A tyrosine on a target helix, ringed by binder side chains in the starting model, was the landmark of this site. The target was a Sigma-70 family RNA polymerase sigma factor from Clostridium septicum, and the binder was a 67-residue minibinder. All structures were computed, and every verdict on binding was a prediction from those models, not a measurement.

Target sequence: MEVYTLDIMKEIIRWQSGNYDAFNKIYTRYYERIYWLCFNILKEEDDAMDATQETFIEALKRINKLKNVKAFYSWIRKIAVCICNKIIIKNKKNLIINDEDLKLYKDSEDQRPEVVFLKNENRDLMLSSINRLKAKKRDVIFLYYYKDLDIQTISEVLNCPVGTVKSRLNSARNDLKNYYKAI

Starting binder sequence: MAEFFRRLVEDPEALDAWLNAQIDANGGDLFRAVAELARRGDAESYRIARALLKRYRELARERERRR

The two are predicted to dock like this:
């Protein structure tokens, strides 16, 4: 039996009871795991640090919603992924898709028809069409084609089922085709 | 309390001095302050709590490298 596992569950229960010293121990124990998770998603040190702190603050607000303390790590990991999603979306909102972002699709362009669509035309028209997409569809297109995340990772980042990610990706492709034809 | 920490995070020298005292006291009042700010629920309290934890972690890393 692992002594650390029992000690952590005890501290989580104390945290749920309002003991702030327990939060200190949990934060210190899990900080590096959450940081490296966030860094693997965000690829930027400052963003990963921000996401990590947001994760623990959000966990403070929600700790009483955790019914099974044995699920603590998977629970806080989901919070971290959600926070990382917000940061990715914020960064995309502040940037117009440019030539450097479009170059990421080069290695897979011949095997994905939607990549050919994004590549072929007037860049300003293409960016305008992408910006007309509803946020959820735009997020999926951006994460899949420009950040090169797989469907499972996108599902975690967006906190939605894999099937929903697939259907949004397909819907976004159809919307882009329709916007392009109407122009 | 929120005003004290708001001014603290805007003064880098005061912030570091206070946070180093919290590190010396094995967390001291930091985690209580963060929890109280998080409970307020407004955007400014959340920003302040995040800034406190971020700088605390940076200072803790710096002190570990000096060992």
């Amino acid at each position: 039996m692992e002594v650390y596992t029992l000690d952590i569950m005890k501290e989580i229960i104390r945290w749920q009871s309002g003991n702030y010293d327990a939060f200190n121990k949990i934060y210190t124990r899990y900080y590096e795991r959450i940081y490296w998770l966030c860094f693997n998603i965000l690829k930027e040190e400052d963003d990963a640090m921000d996401a990590t702190q947001e994760t623990f603050i959000e966990a403070l607000k929600r700790i009483n919603k955790l019914k099974n303390v044995k699920a603590f790590y998977s629970w806080i990991r989901k919070i971290a992924v959600c926070i990382c999603n917000k940061i990715i979306i914020k960064n995309k909102k502040n940037l117009i898709i440019n030539d450097e972002d479009l170059k990421l699709y080069k290695d897979s362009e011949d095997q994905r028809p939607e990549v050919v669509f994004l590549k072929n035309e007037n860049r300003d028209l293409m960016l305008s069409s992408i910006n007309r997409l509803k946020a959820k569809k735009r997020d999926v297109i951006f994460l899949y084609y420009y950040k090169d995340l797989d469907i499972q990772t996108i599902s975690e980042v967006l906190n939605c089922p894999v099937g929903t990610v697939k259907s949004r990706l397909n819907s976004a492709r159809n919307d882009l085709k329709n916007y392009y034809k109407a122009i | 309390m929120a005003e004290f920490f708001r001014r603290l995070v805007e003064d880098p020298e005061a912030l570091d001095a206070w946070l180093n005292a919290q590190i010396d006291a094995n967390g001291g009042d930091l985690f209580r302050a963060v929890a109280e700010l998080a409970r307020r629920g407004d955007a400014e309290s959340y920003r302040i709590a995040r800034a406190l934890l971020k700088r605390y972690r940076e200072l803790a890393r710096e002190r570990e490298r000096r060992r």

That tyrosine was the target's Tyr20. The binder's third helix lay against it and against Phe23, Asn24, Tyr27 and Leu60. The fourth helix covered the target's Ile57 and formed salt bridges with Glu32, Asp50 and Glu54. Each candidate was made by mutating the incumbent, the best design so far, and was compared with it.

In the F31P, R57W, R61K variant, the predicted interaction with the target was weakened. Proline in the third helix kept Phe31's contacts with the target's Phe23 and Asn24 but did not reach Tyr27. In the fourth helix, tryptophan lay against the target's Tyr31, Tyr35 and Met49 but gave up Arg57's salt bridge to Glu32. Position 61 went from marginal contact to nothing steady. The lost ring and the lost charge were both plausible causes.

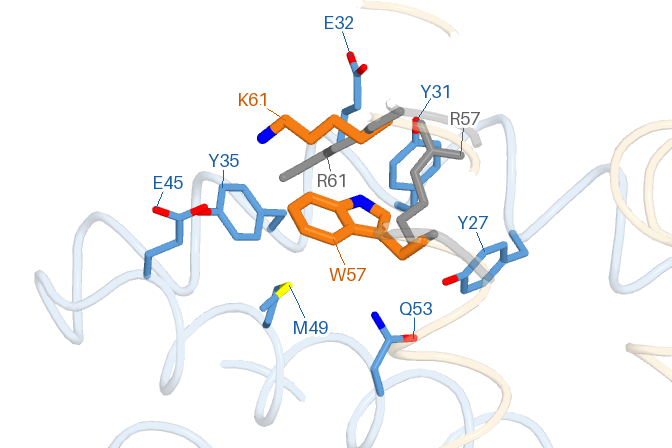
R57W and R61K near the target's Tyr31, Glu32, Tyr35 and Met49, with old side chains gray, new ones orange and target residues blue. Dashes in these pictures mark polar contacts in a single prediction; some don't hold up in repeat predictions, and the text doesn't count them.

The expected effect of A38R with Y46E was much weaker binding, and no reliable pose emerged. The binder's Ala38 had rested on the target's Leu60, while Tyr46 had lain against Glu54 and Ile57 and hydrogen bonded to the Glu54 backbone. Arginine may have been too bulky for the first spot, and glutamate may have been repelled by Glu54.

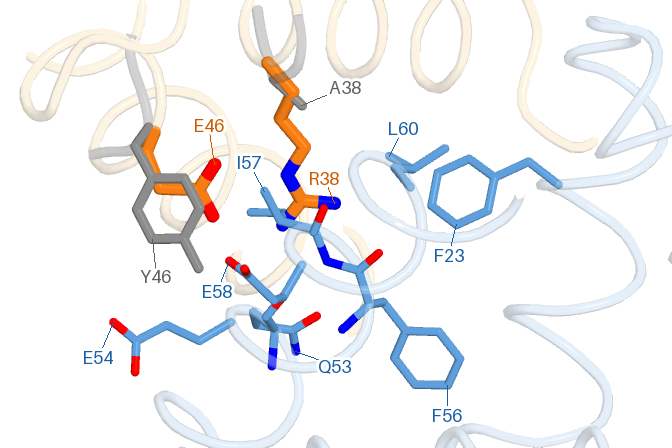
Y46E and A38R laid onto the incumbent's pose, near the target's Glu54, Ile57, Glu58 and Leu60.

With G27P and K54R, the predicted affinity rose sharply, and this candidate became the incumbent. Gly27, at the start of the third helix, had only grazed the target's Asn24, whereas proline nestled against it. Arg54 kept the lysine's salt bridge to the target's Asp50 but left Met49. The binder's Asn26 traded its backbone hydrogen bond to Asn24 for a bond to Asp21, the Gly28 backbone also bonded to Asp21, and Phe31 shifted from Tyr27 toward Tyr20. Proline often suits a helix's first turn and may have settled this end, though neither mutation was tested alone.

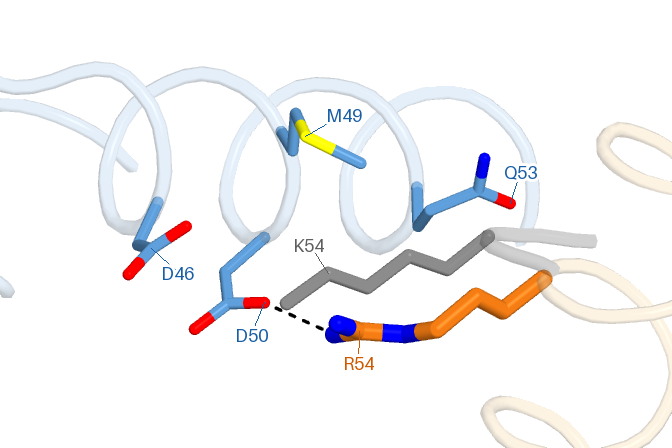
K54R beside the target's Met49, Asp50 and Gln53.

In the R39I, R54E variant, the computed interaction was greatly weakened, leaving no dependable pose. Isoleucine could not supply Arg39's hydrogen bond to the target's Tyr20. Glutamate put a negative charge where Arg54 had paired with the target's Asp50, so repulsion may have added to the loss.

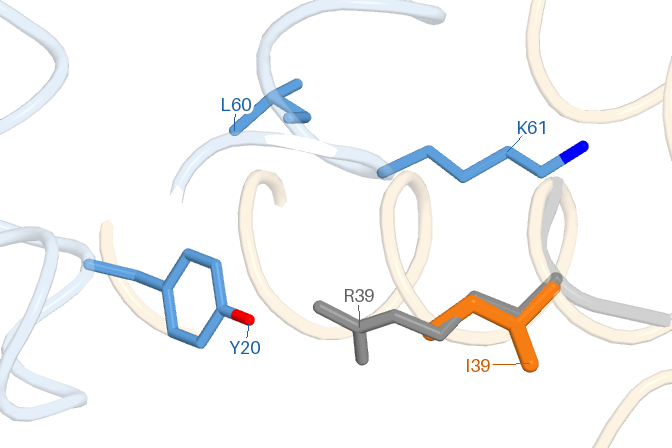
R39I laid onto the incumbent's pose, near the target's Tyr20, Leu60 and Lys61.

The modelled effect of E3D, N26G and V34I was stronger binding, and all three were carried forward. Position 3, in the first helix, had no steady target contact before or after. Glycine in the loop gave up Asn26's hydrogen bond to the target's Asp21, and the binder's Tyr46 lost its bond to Glu54. Ile34 touched the target's Ile57 and Leu60 as valine had. Its extra carbon may have filled that hydrophobic patch better, but the contacts did not explain the gain.

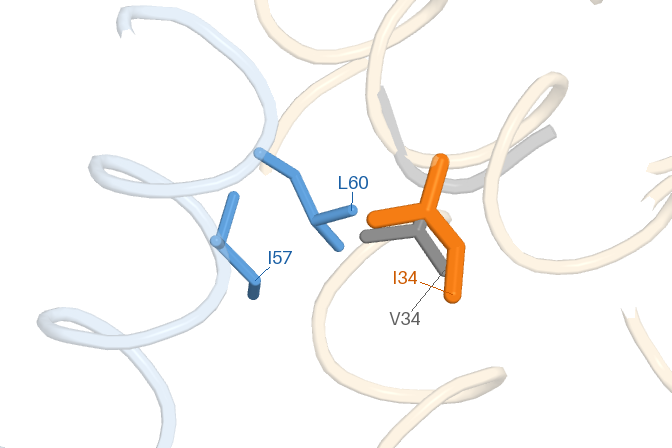
V34I against the target's Ile57 and Leu60.

With Y46M, the predicted affinity rose, giving a new incumbent. Tyr46, in the fourth helix, had been lying on the target's Ile57 and hydrogen bonding to Glu58, while methionine only brushed Glu54 and Ile57. Elsewhere, the binder's Phe31 reached Leu60, Arg50 moved from Ile57 to Gln53, and Leu53 left Gln53. The benefit therefore seemed indirect, perhaps because a flexible, uncharged side chain let the helices reseat.

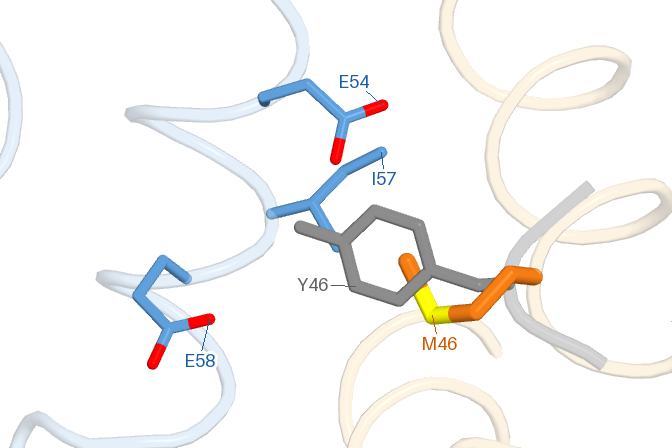
Y46M near the target's Glu54, Ile57 and Glu58.

In the R54H, R57N variant, the interaction was predicted to be much weaker. Arg54 by then only skimmed the target's Gln53, and histidine made closer contact there, including a hydrogen bond. Asn57 bonded to the target's Tyr27 but surrendered Arg57's salt bridge to Glu32, along with its hydrogen bond and packing against Tyr31. The new neutral bonds apparently could not replace what the long, charged arginine had provided.

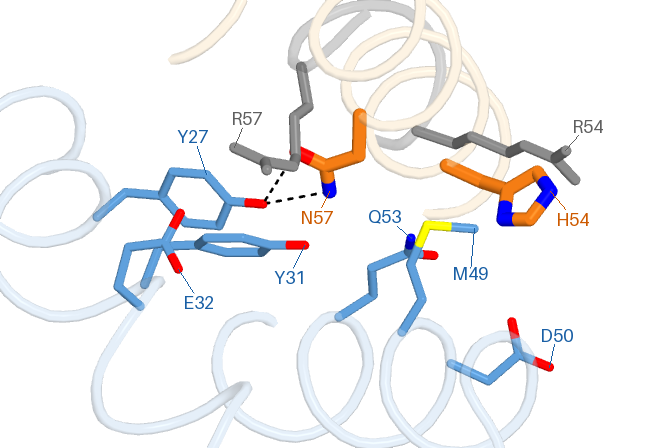
R57N and R54H near the target's Tyr27, Tyr31, Glu32 and Gln53.

The expected effect of A35L with L53W was far weaker binding. Leu35 kept alanine's contacts with the target's Tyr20 and Leu60 and added Lys61. Trp53 kept leucine's contacts with Tyr27 and Ile57, spread onto Phe23, Gln53, Phe56 and Leu60, and hydrogen bonded to Tyr27. However, the binder's Phe31 lost Leu60, Ile34 lost Ile57, and Arg32 lost its bond to the Gly18 backbone. The larger side chains probably displaced neighbours that already fitted well.

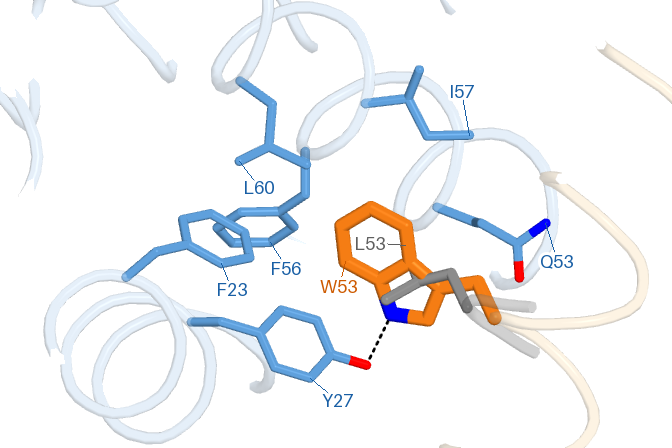
L53W among the target's Phe23, Tyr27, Phe56, Ile57 and Leu60.

With L53P alone, the computed affinity fell steeply and no credible pose remained. Leu53 had sat between the target's Tyr27 and Ile57. Proline has less reach and lacks the backbone NH needed in mid-helix, so it probably both left a gap and distorted the fourth helix.

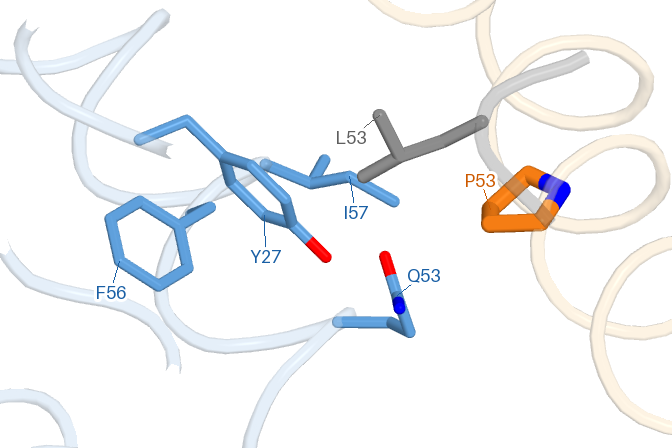
L53P near the target's Tyr27, Gln53, Phe56 and Ile57.

In the P27H, R32W, R57F variant, the modelled interaction was severely weakened. His27 still touched the target's Asn24, and Trp32 still lay on Tyr20, but Arg32's hydrogen bond to the Gly18 backbone was gone. Phe57 rested on Tyr27 and Tyr31 without arginine's bonds to Tyr31 and Glu32. The binder's Gly28 also lost Asp21, and Phe31 lost Leu60. Aromatic packing seemed a poor substitute for polar anchors at the edges of the site.

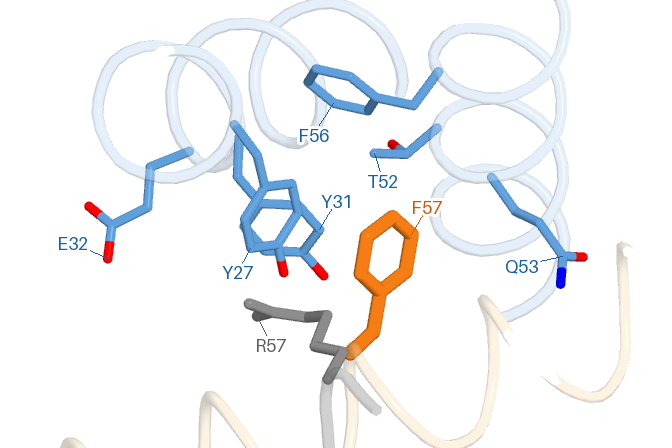
R57F near the target's Tyr27, Tyr31 and Glu32.

The predicted effect of G26A, F31S and R50E was much weaker binding, with no trustworthy pose. The loop's Gly26 had made little contact with the target's Asp21, but Phe31 had spanned Tyr20, Phe23, Asn24 and Leu60, and Arg50 had formed a salt bridge with Glu54. Serine probably left a hydrophobic hollow empty, while glutamate set like charges face to face.

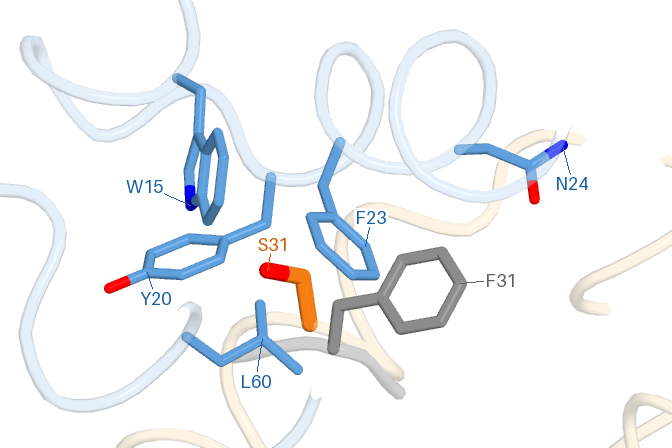
F31S laid onto the incumbent's pose, near the target's Tyr20, Phe23, Asn24 and Leu60.

With Y56D alone, the expected affinity dropped sharply, and the model found no convincing pose. Tyr56, in the fourth helix, had lain against the target's Tyr27 and hydrogen bonded to Asn24. Aspartate, short and charged, was presumably unable to reproduce either the ring's packing or the hydroxyl's reach.

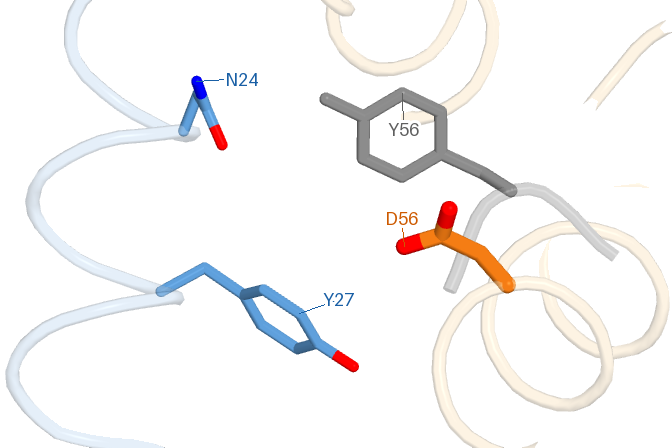
Y56D beside the target's Asn24 and Tyr27.

In the A35V, R39Y variant, the predicted interaction was far weaker, again without a reliable pose. Ala35 had fitted against the target's Tyr20 and Leu60, where branched valine may have been too wide. Tyrosine, one turn further along, may not have matched the geometry of Arg39's hydrogen bond to Tyr20.

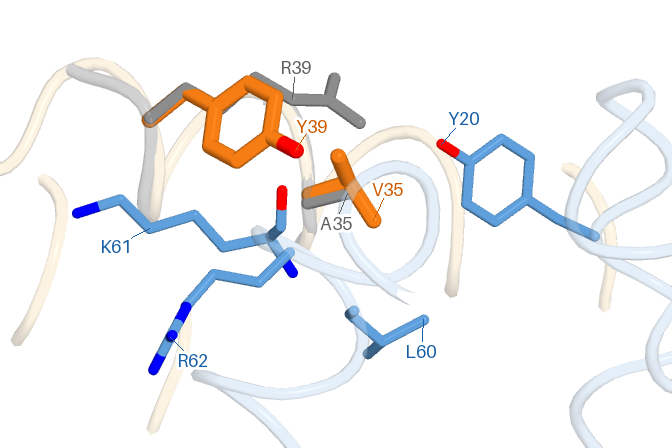
A35V and R39Y laid onto the incumbent's pose, near the target's Tyr20, Leu60 and Lys61.

The computed effect of A38G with R39E was weaker binding, although the pose survived. Ala38's packing against the target's Lys61 gave way to a backbone hydrogen bond from glycine, and Glu39 touched Lys61 instead of bonding to Tyr20. The binder's Met46 and Ala49 gained contact with Ile57, but Leu53 lost it and Phe31 lost Leu60. The shift toward Lys61 apparently cost more than it returned.

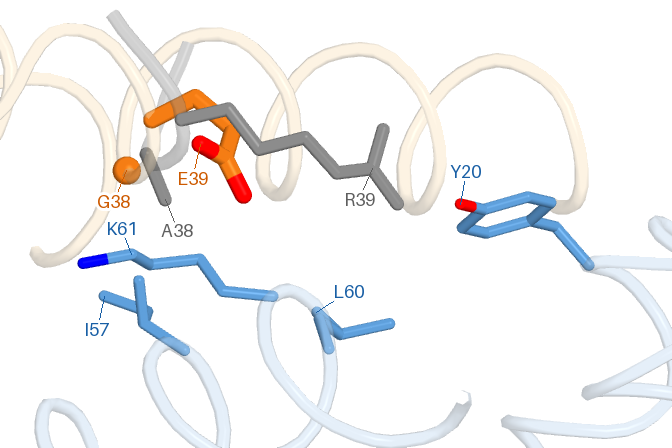
A38G and R39E near the target's Tyr20, Ile57, Leu60 and Lys61.

With F31H and R39E, the predicted affinity fell a long way and no dependable pose was found. Histidine put a smaller, polar ring where Phe31 had met the target's Tyr20, Phe23, Asn24 and Leu60, and glutamate displaced the arginine that had bonded to Tyr20. Since R39E had kept a pose alongside A38G, suspicion fell on the histidine, though it was never tested alone.

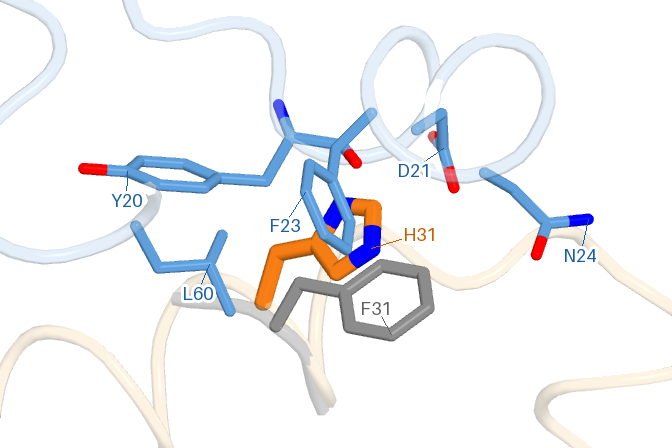
F31H laid onto the incumbent's pose, near the target's Tyr20, Phe23, Asn24 and Leu60.

The best design overall was the Y46M candidate, which also carried E3D, N26G, G27P, V34I and K54R. It was predicted to bind far better than the starting design, with a confidently modelled interface.

Final binder sequence: MADFFRRLVEDPEALDAWLNAQIDAGPGDLFRAIAELARRGDAESMRIARALLRRYRELARERERRR

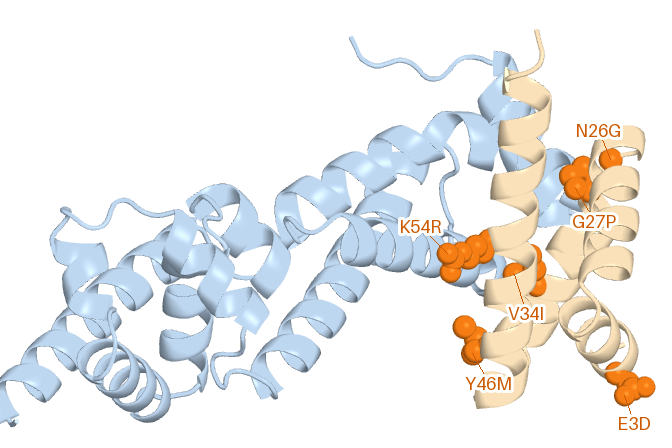
The final complex, with the target pale blue, the binder pale orange and side chains that differ from the start shown as orange spheres.

The predictions favored a hydrophobic centre that was filled but not crowded. That meant binder Phe31 against the target's Tyr20, Phe23 and Leu60, Ile34 against Ile57 and Leu60, Leu53 between Tyr27 and Ile57, and small alanines at positions 35 and 38. Binder Tyr56 supplied both a ring for Tyr27 and a hydrogen bond to Asn24. Around that centre, the models preferred binder arginines: Arg32 to the Gly18 backbone, Arg39 to Tyr20, Arg50 to Glu54, and Arg57 to Tyr31 and Glu32. They also favored Pro27 against Asn24, with the Gly28 backbone bonded to Asp21, and methionine over tyrosine at position 46.

The models disfavored acidic residues facing the target's Asp50 and Glu54, extra bulk at binder positions 35, 38 and 53, smaller or polar replacements for Phe31 and Tyr56, and proline in the middle of the fourth helix. Only the preferences at positions 46, 53 and 56 rested on single mutations, and the rest were inferred from combinations.